Side-chain swaps in a minibinder against a DUF1834 family protein

The starting design is a 71-residue helical minibinder that lies across strands and loops of its target, a DUF1834 family protein from Moraxellaceae. Its third helix makes most of the contact, with the first two helping at the edges. All structures and binding effects here come from computation, and experiments might show otherwise.

Target sequence: MSTLEYFAVEPILVDHIKTNVDGLIDVDTPFSIEEMLDNRNNAPSVSLIWYGERFSEQVGRDNRTKSIQYDQWLVVLKINDTCAQSVDTHSIRALADPYIMQLHDCMMGFNPELKGYGRFDKTASPVTNGSDSGFAYFPFMFEILRKI

Starting binder sequence: MKIKDLTPEELEEAKAVVLRLAERRGLNVTPEEVDAEFERLEDEEIPESSRTAIGVASYVRPFVDERAFNQ

The two are predicted to dock like this:
Amino acid sequence: MSTLEYFAVEPILVDHIKTNVDGLIDVDTPFSIEEMLDNRNNAPSVSLIWYGERFSEQVGRDNRTKSIQYDQWLVVLKINDTCAQSVDTHSIRALADPYIMQLHDCMMGFNPELKGYGRFDKTASPVTNGSDSGFAYFPFMFEILRKI
Amino acid sequence: MKIKDLTPEELEEAKAVVLRLAERRGLNVTPEEVDAEFERLEDEEIPESSRTAIGVASYVRPFVDERAFNQ
């Protein structure tokens, strides 16, 4: 029998990111990218957004299609977008860099230790970097095999 | 697009990602096994937005993840 709660991994991810990415003031769980953009943001922070299921449909060696589910989580780093322009002092990417590195370090291969789950790894994000209202957003997509 | 539509460079980069993934899982997977899996999946459809080494590798991940899961 698989895990009884469909989103049991969410609080595990929140705690994992809070524990392993130093200096974040919050890790929140908005329902969607739209809600994330509508909410009052504090930075530096991470928003964790359920992005849905991806199904890998493959024809097996026995001529049957096998559907393999990956749960996708969009992890968005939010940084204050304040610039004092000079060649060497203020770059939004330089400010984001230590958070990005810690986030990848803790997420690549992360095992939530839930029955029916594999490990997280990075995949291509369908969402690009952006800025809005004084914040820079750095989205990253992580996915995990889930057996139901 | 299909995996067989990738350039040789794109294909080799994606294979390298799959090998590193298997290595991180402690699996004994050879480059020849990865080559065979990409050949097996050559007609697999991939969105254009996933046309990166990591994105393509995601569509081959079951080869690694299921082996690791069943250990």

On the binder's third helix, Ser58 hydrogen-bonds to target Thr123, Asp65 to target Tyr70, and Phe69 rests against target Gly116, Tyr117 and Lys147. From the first helix, binder Arg24 and Arg25 form salt bridges with target Asp121. Every swap is in the binder, and each variant is compared with the reference, the best design up to that point.

1. Any binding penalty from Arg61Lys, in the third helix? Prediction: none; it's a bonus. The arginine pairs with target Asp121 and Glu143 and hydrogen-bonds to the target's backbone. Lysine keeps the Glu143 salt bridge and the packing on target Tyr70, but gives up the rest and sits near the like charge of target Arg54. Elsewhere, binder Glu66 gains a salt bridge with target Lys147, which may offset the losses. This variant becomes the reference.

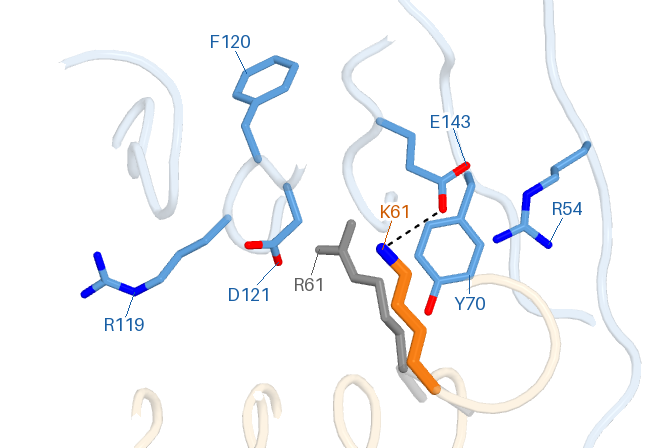
Arg61Lys near target Tyr70, Asp121 and Glu143, with the old side chain gray, the new one orange and target residues blue. Each close-up shows one of several predicted models, with close polar atoms joined by dashes; a bond that most other predictions lack is treated as absent in the text.

2. What's Phe69Tyr, near the end of the third helix, likely to do to binding? Prediction: likely diminish it greatly. Phenylalanine lies against target Gly116, Tyr117, Leu145 and Lys147. Tyrosine adds only a hydroxyl, yet the variant has no reliable docked position, so there are no new contacts to explain the loss.

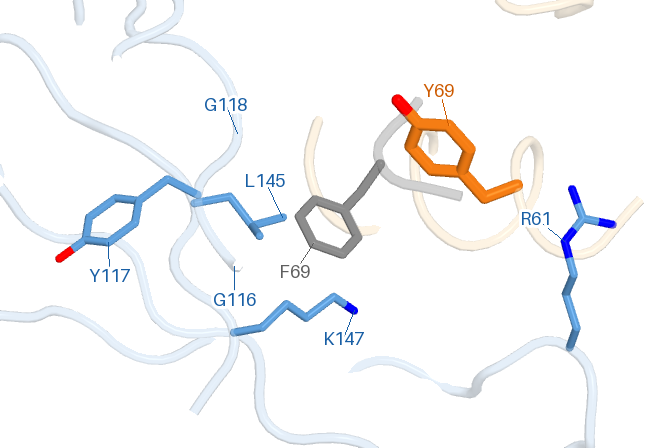
Phe69Tyr laid onto the reference pose, beside target Gly116, Tyr117, Leu145 and Lys147.

3. What's the verdict on Gly55Trp, Asp65Met and Glu66Tyr, all in the third helix? Prediction: very unfavourable, with much weaker binding. Binder Gly55 grazes target Thr123 and Ala124, Asp65 hydrogen-bonds to target Tyr70, and Glu66 pairs with target Lys147. The variant cannot be placed with confidence. Crowding by tryptophan or removal of the carboxylates could be responsible.

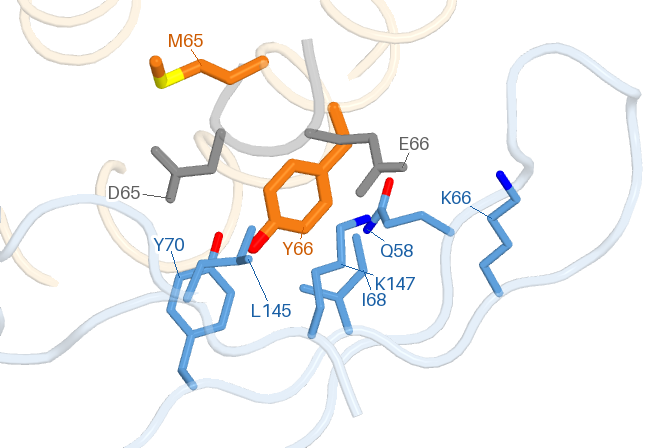
Glu66Tyr and Asp65Met superimposed on the reference pose, near target Ile68, Tyr70 and Lys147.

4. After Arg40Tyr, in the second helix, how well does this binder bind? Prediction: probably about as well as before. A hydrogen bond to target Gln58 gives way to one with the backbone of target Val59, and binder Glu37 picks up a salt bridge with target Arg61. The exchange looks even, and the reference stands.

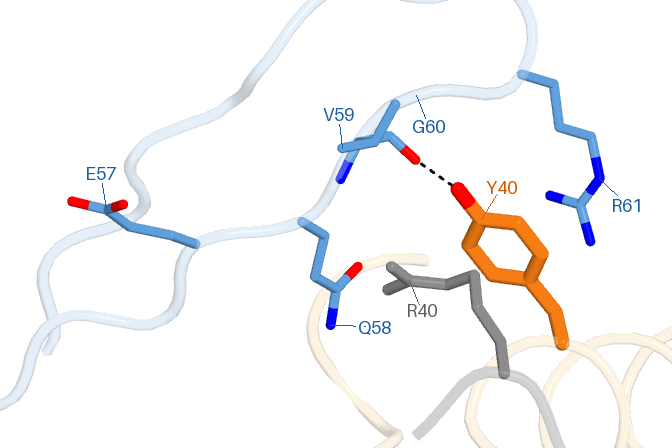
Arg40Tyr beside target Gln58, Val59 and Arg61.

5. Would one anticipate the variant with Leu21Asn, Pro62Arg and Phe69Val to bind less well than the reference? Prediction: yes, far weaker binding is anticipated. Binder Leu21, in the first helix, only brushes target Asp121, while Pro62, in the third, sits against target Gln58 and Tyr70. Arginine needs much more room than proline, and valine cannot cover the surface that Phe69 does. With no dependable model of the complex, these remain suspicions.

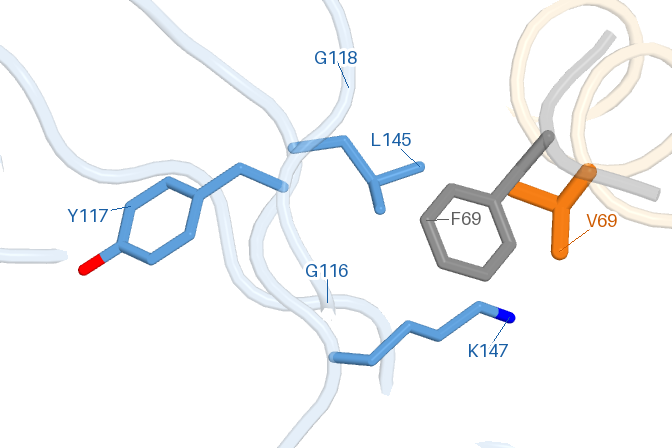
Phe69Val overlaid on the reference pose, beside target Tyr117, Leu145 and Lys147.

6. Any binding penalty from Ser49Phe, in the loop before the third helix? Prediction: yes, a heavy penalty. The serine hardly reaches target Ala124 and Pro126. A ring might be expected to fill that space, but this variant finds no convincing way to dock, and the contacts do not say why.

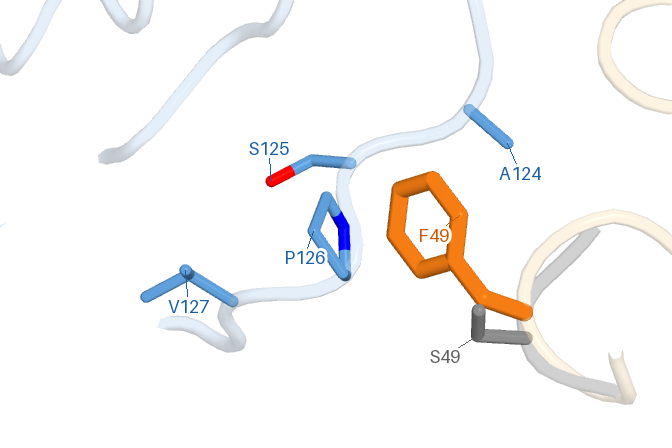
Ser49Phe laid onto the reference pose, near target Ala124, Ser125 and Pro126.

7. What are Arg25Leu, Asp65His and Glu66Asp likely to do to binding? Prediction: likely diminish it sharply. Binder Arg25 lies along target Arg119 and pairs with target Asp121, a salt bridge leucine cannot make. The other swaps alter the binder's partners for target Tyr70 and Lys147. The variant's placement is uncertain, and no single swap can be blamed.

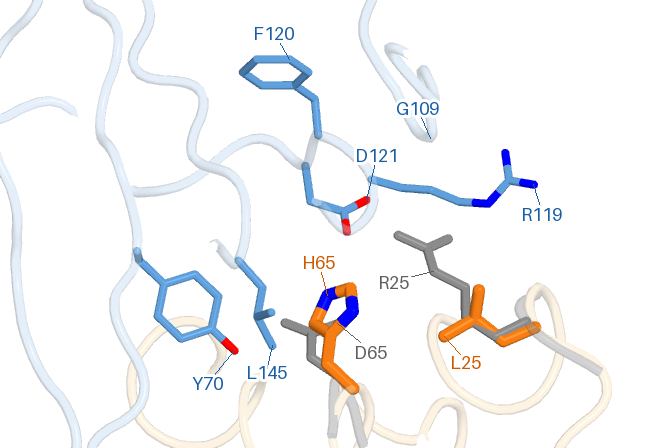
Arg25Leu and Asp65His superimposed on the reference pose, near target Tyr70, Arg119 and Asp121.

8. What's the verdict on Arg40Tyr, Ser49Phe and Ala68Asp together? Prediction: very favourable; binding improves greatly. Binder Tyr40 leans on target Val59, and Phe49 covers target Ala124, Ser125 and Pro126, where serine scarcely reached. In the third helix, Ala68 has no lasting contact, but Asp68 forms a salt bridge with target Arg119.

Alone, the tyrosine is predicted to be neutral and the phenylalanine very costly. Perhaps the new salt bridge steadies a pose in which the rings can pack, but Asp68 is not tested by itself, so the credit belongs to the combination. All three swaps enter the reference.

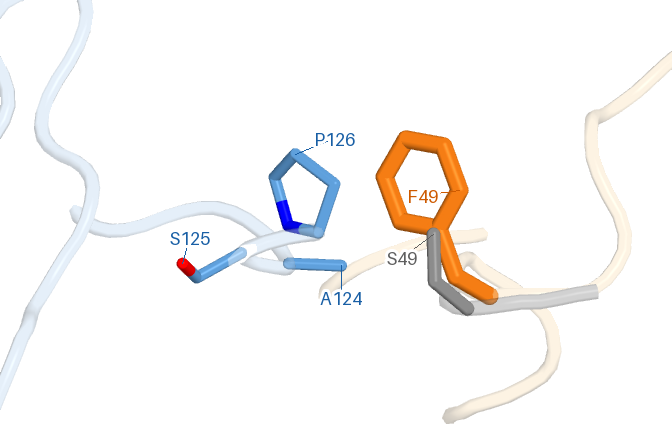
Ser49Phe beside target Ala124, Ser125 and Pro126.

9. After Lys61Arg, restoring the original residue, how well does this binder bind? Prediction: probably less well than before. Arginine keeps the salt bridge with target Glu143 and regains one with target Asp121, along with a backbone hydrogen bond, but loses lysine's packing on target Tyr70. The starting arginine does touch that ring, so lost packing cannot be the whole story. Lysine wins both comparisons despite fewer polar contacts, and it stays.

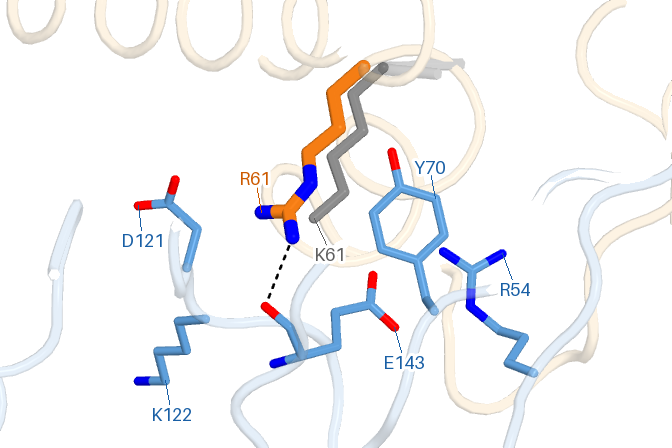
Lys61Arg among target Tyr70, Asp121 and Glu143.

10. Would one anticipate the variant with Tyr40His, Ile54Leu and Arg67Asn to bind less well than the reference? Prediction: yes, much weaker binding is anticipated. Histidine lets go of target Val59. In the third helix, leucine adds target Lys122 to isoleucine's contact with target Thr123, and binder position 67 has no lasting partner either way. The whole binder shifts, pulling its Arg25 away from target Arg119 and Asp121. That separation may be the cost, though which swap drives it is unclear.

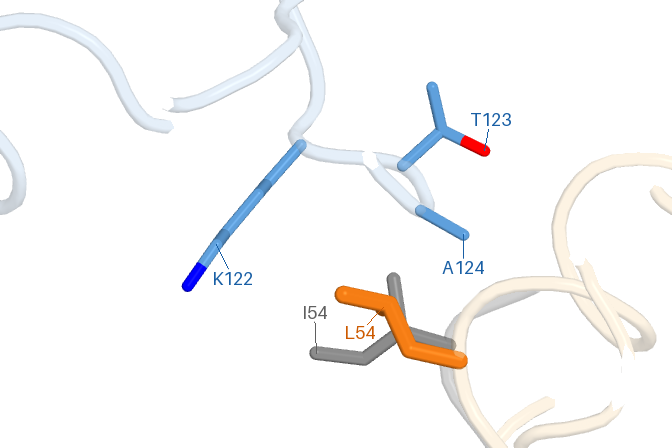
Ile54Leu beside target Lys122, Thr123 and Ala124.

11. Any binding penalty from Pro62Gly, midway along the third helix? Prediction: none; it's a bonus. Proline presses on target Tyr70, whereas glycine only skims that ring and target Ile68. Binder Phe69 gains packing on target Leu145, although Glu66 loses a salt bridge with target Lys66 and Glu44 nears the like charge of target Glu57. Removing a rigid ring may let the helix settle more comfortably. The glycine joins the reference.

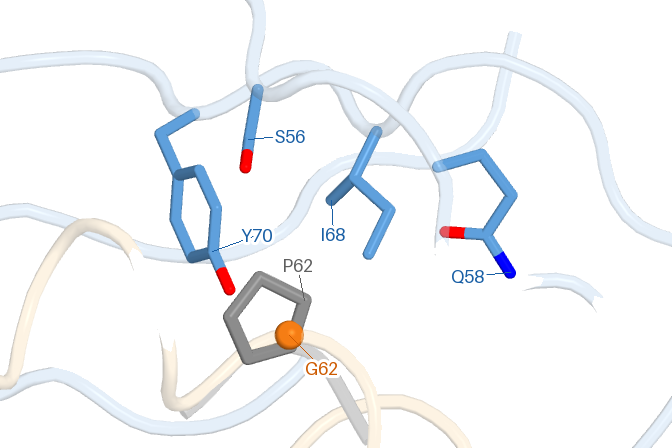
Pro62Gly near target Gln58, Ile68 and Tyr70.

12. What are Ala36Glu, Ser58Phe and Phe63Tyr likely to do to binding? Prediction: likely diminish it severely. Binder Ala36, in the second helix, and Phe63, in the third, just graze target Arg61 and Val59 respectively. Binder Ser58 hydrogen-bonds to target Thr123 and, through backbone, to target Arg54. A bulky ring with no hydroxyl is a plausible misfit there, but no trustworthy complex emerges to confirm it.

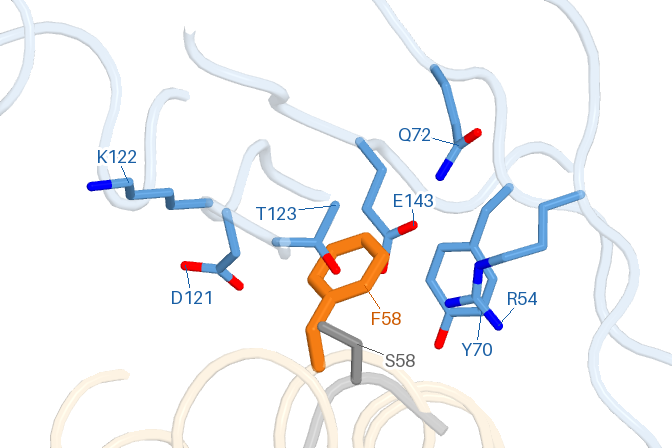
Ser58Phe overlaid on the reference pose, among target Arg54, Tyr70, Thr123 and Glu143.

13. What's the verdict on Glu66Asp by itself? Prediction: neutral, with binding about unchanged. The shorter acid gives up packing on target Ile68, keeps the salt bridge with target Lys147 and adds one with target Lys66. Either acid seems to suit this basic patch, so this swap alone is unlikely to explain variant 7. The reference keeps glutamate.

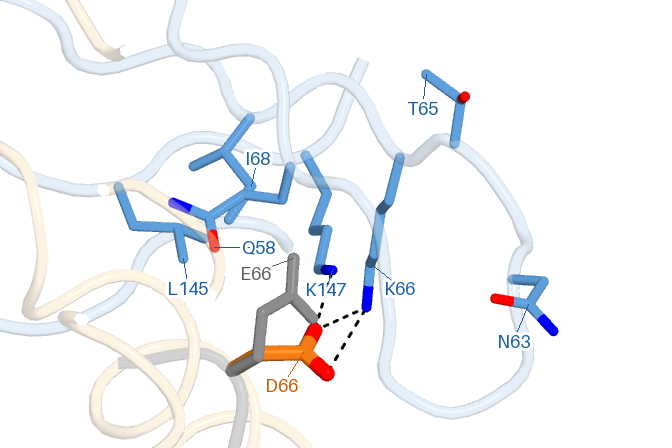
Glu66Asp near target Lys66, Ile68 and Lys147.

14. After Arg24Lys, Glu37Pro and Glu66Ser, how well does this binder bind? Prediction: probably far less well than before. Binder Arg24 lies on target Met108 and pairs with target Asp121, while Glu37 and Glu66 pair with target Arg61 and Lys147. The swaps remove both acids and put a proline into the second helix, which could distort it. No credible docking remains to separate these effects.

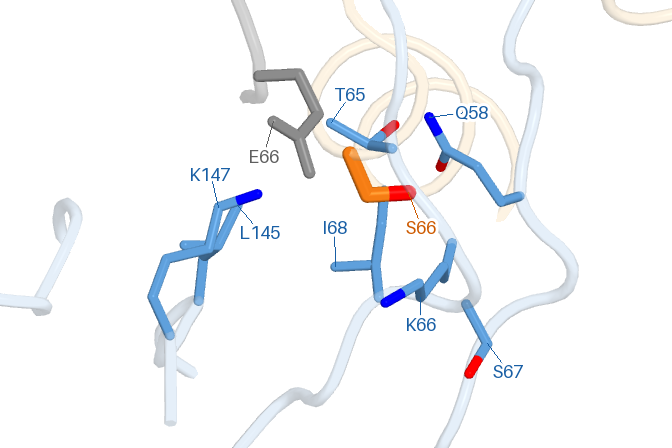
Glu66Ser laid onto the reference pose, near target Lys66, Ile68 and Lys147.

15. Would one anticipate the variant with Leu21Tyr, Glu37Phe and Glu44Ser to bind less well than the reference? Prediction: yes, far weaker binding is anticipated. Serine would relieve the repulsion between binder Glu44, in a loop, and target Glu57. But phenylalanine cannot pair with target Arg61, and tyrosine adds bulk near target Asp121. Either might outweigh the relief; the variant's position on the target is unresolved.

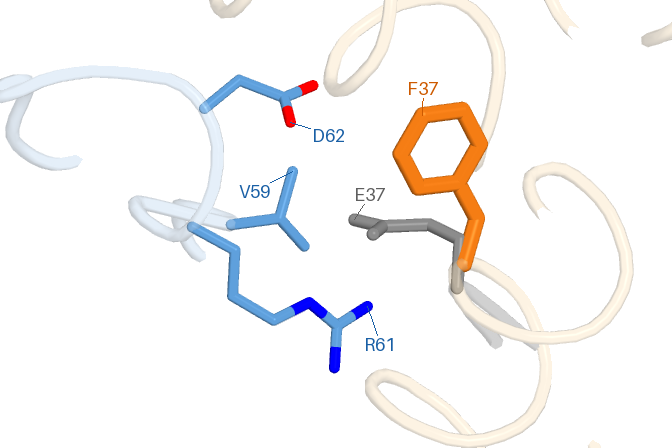
Glu37Phe superimposed on the reference pose, near target Val59, Arg61 and Asp62.

16. Any binding penalty from Tyr40Asp, Glu66Ala and Phe69Tyr? Prediction: none to speak of, and no bonus either. Binder Asp40 abandons target Val59 and Arg61, and Ala66 forfeits the salt bridge with target Lys147. Binder Tyr69 covers the same surface as phenylalanine, so the hydroxyl that fares so badly in variant 2 can fit in this setting. A new backbone hydrogen bond between binder Tyr59 and target Ser56, and relief of the Glu44 repulsion, may compensate for the losses. The reference stands.

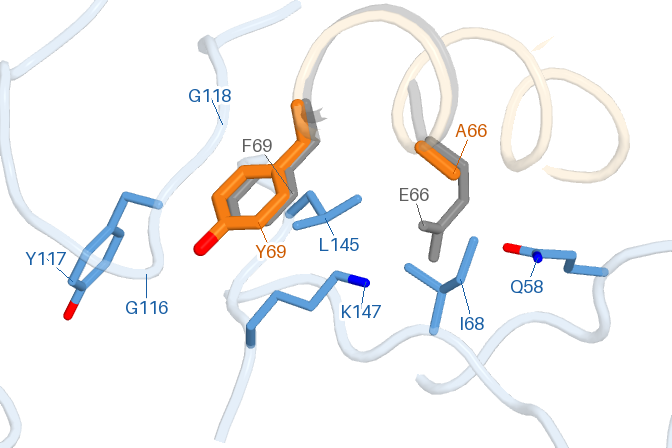
Phe69Tyr and Glu66Ala beside target Ile68, Tyr117, Leu145 and Lys147.

The best design overall is variant 11, carrying Arg40Tyr, Ser49Phe, Arg61Lys, Pro62Gly and Ala68Asp. Its interface is modelled with confidence, and it is predicted to bind far better than the starting design.

Final binder sequence: MKIKDLTPEELEEAKAVVLRLAERRGLNVTPEEVDAEFEYLEDEEIPEFSRTAIGVASYVKGFVDERDFNQ

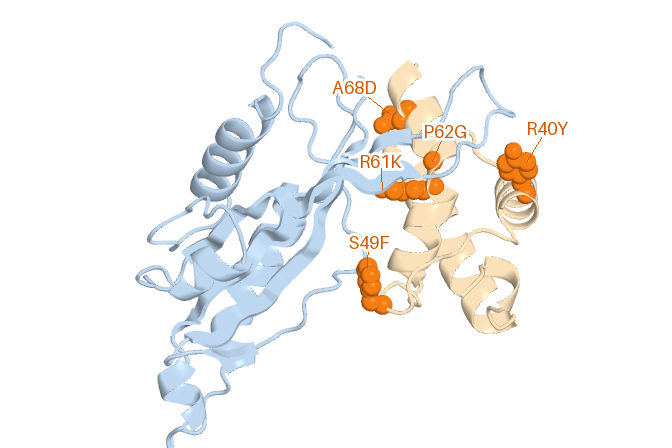
The final complex, with the target pale blue, the binder pale orange and the side chains that differ from the start as orange spheres.

So what does this target want? Along the binder's third helix, the predictions favor lysine over arginine at 61, facing target Tyr70 and Glu143, and glycine over proline at 62. They favor an aromatic ring at 69, against target Tyr117 and Leu145, with phenylalanine the safer choice. An acid at 68, paired with target Arg119, and phenylalanine at 49, over target Pro126, are favored as a set with Tyr40.

The predictions also support keeping binder Arg24 and Arg25 for target Asp121, Glu37 for target Arg61, Ser58 for target Thr123 and Asp65 for target Tyr70, though these are only ever changed alongside other swaps. Binder positions 40 and 66 appear more forgiving. The predictions caution against bulk at binder positions 55 and 58 and proline at 37, again from combined swaps. Avoid assuming that extra salt bridges will help, or that a swap will behave alike in every design.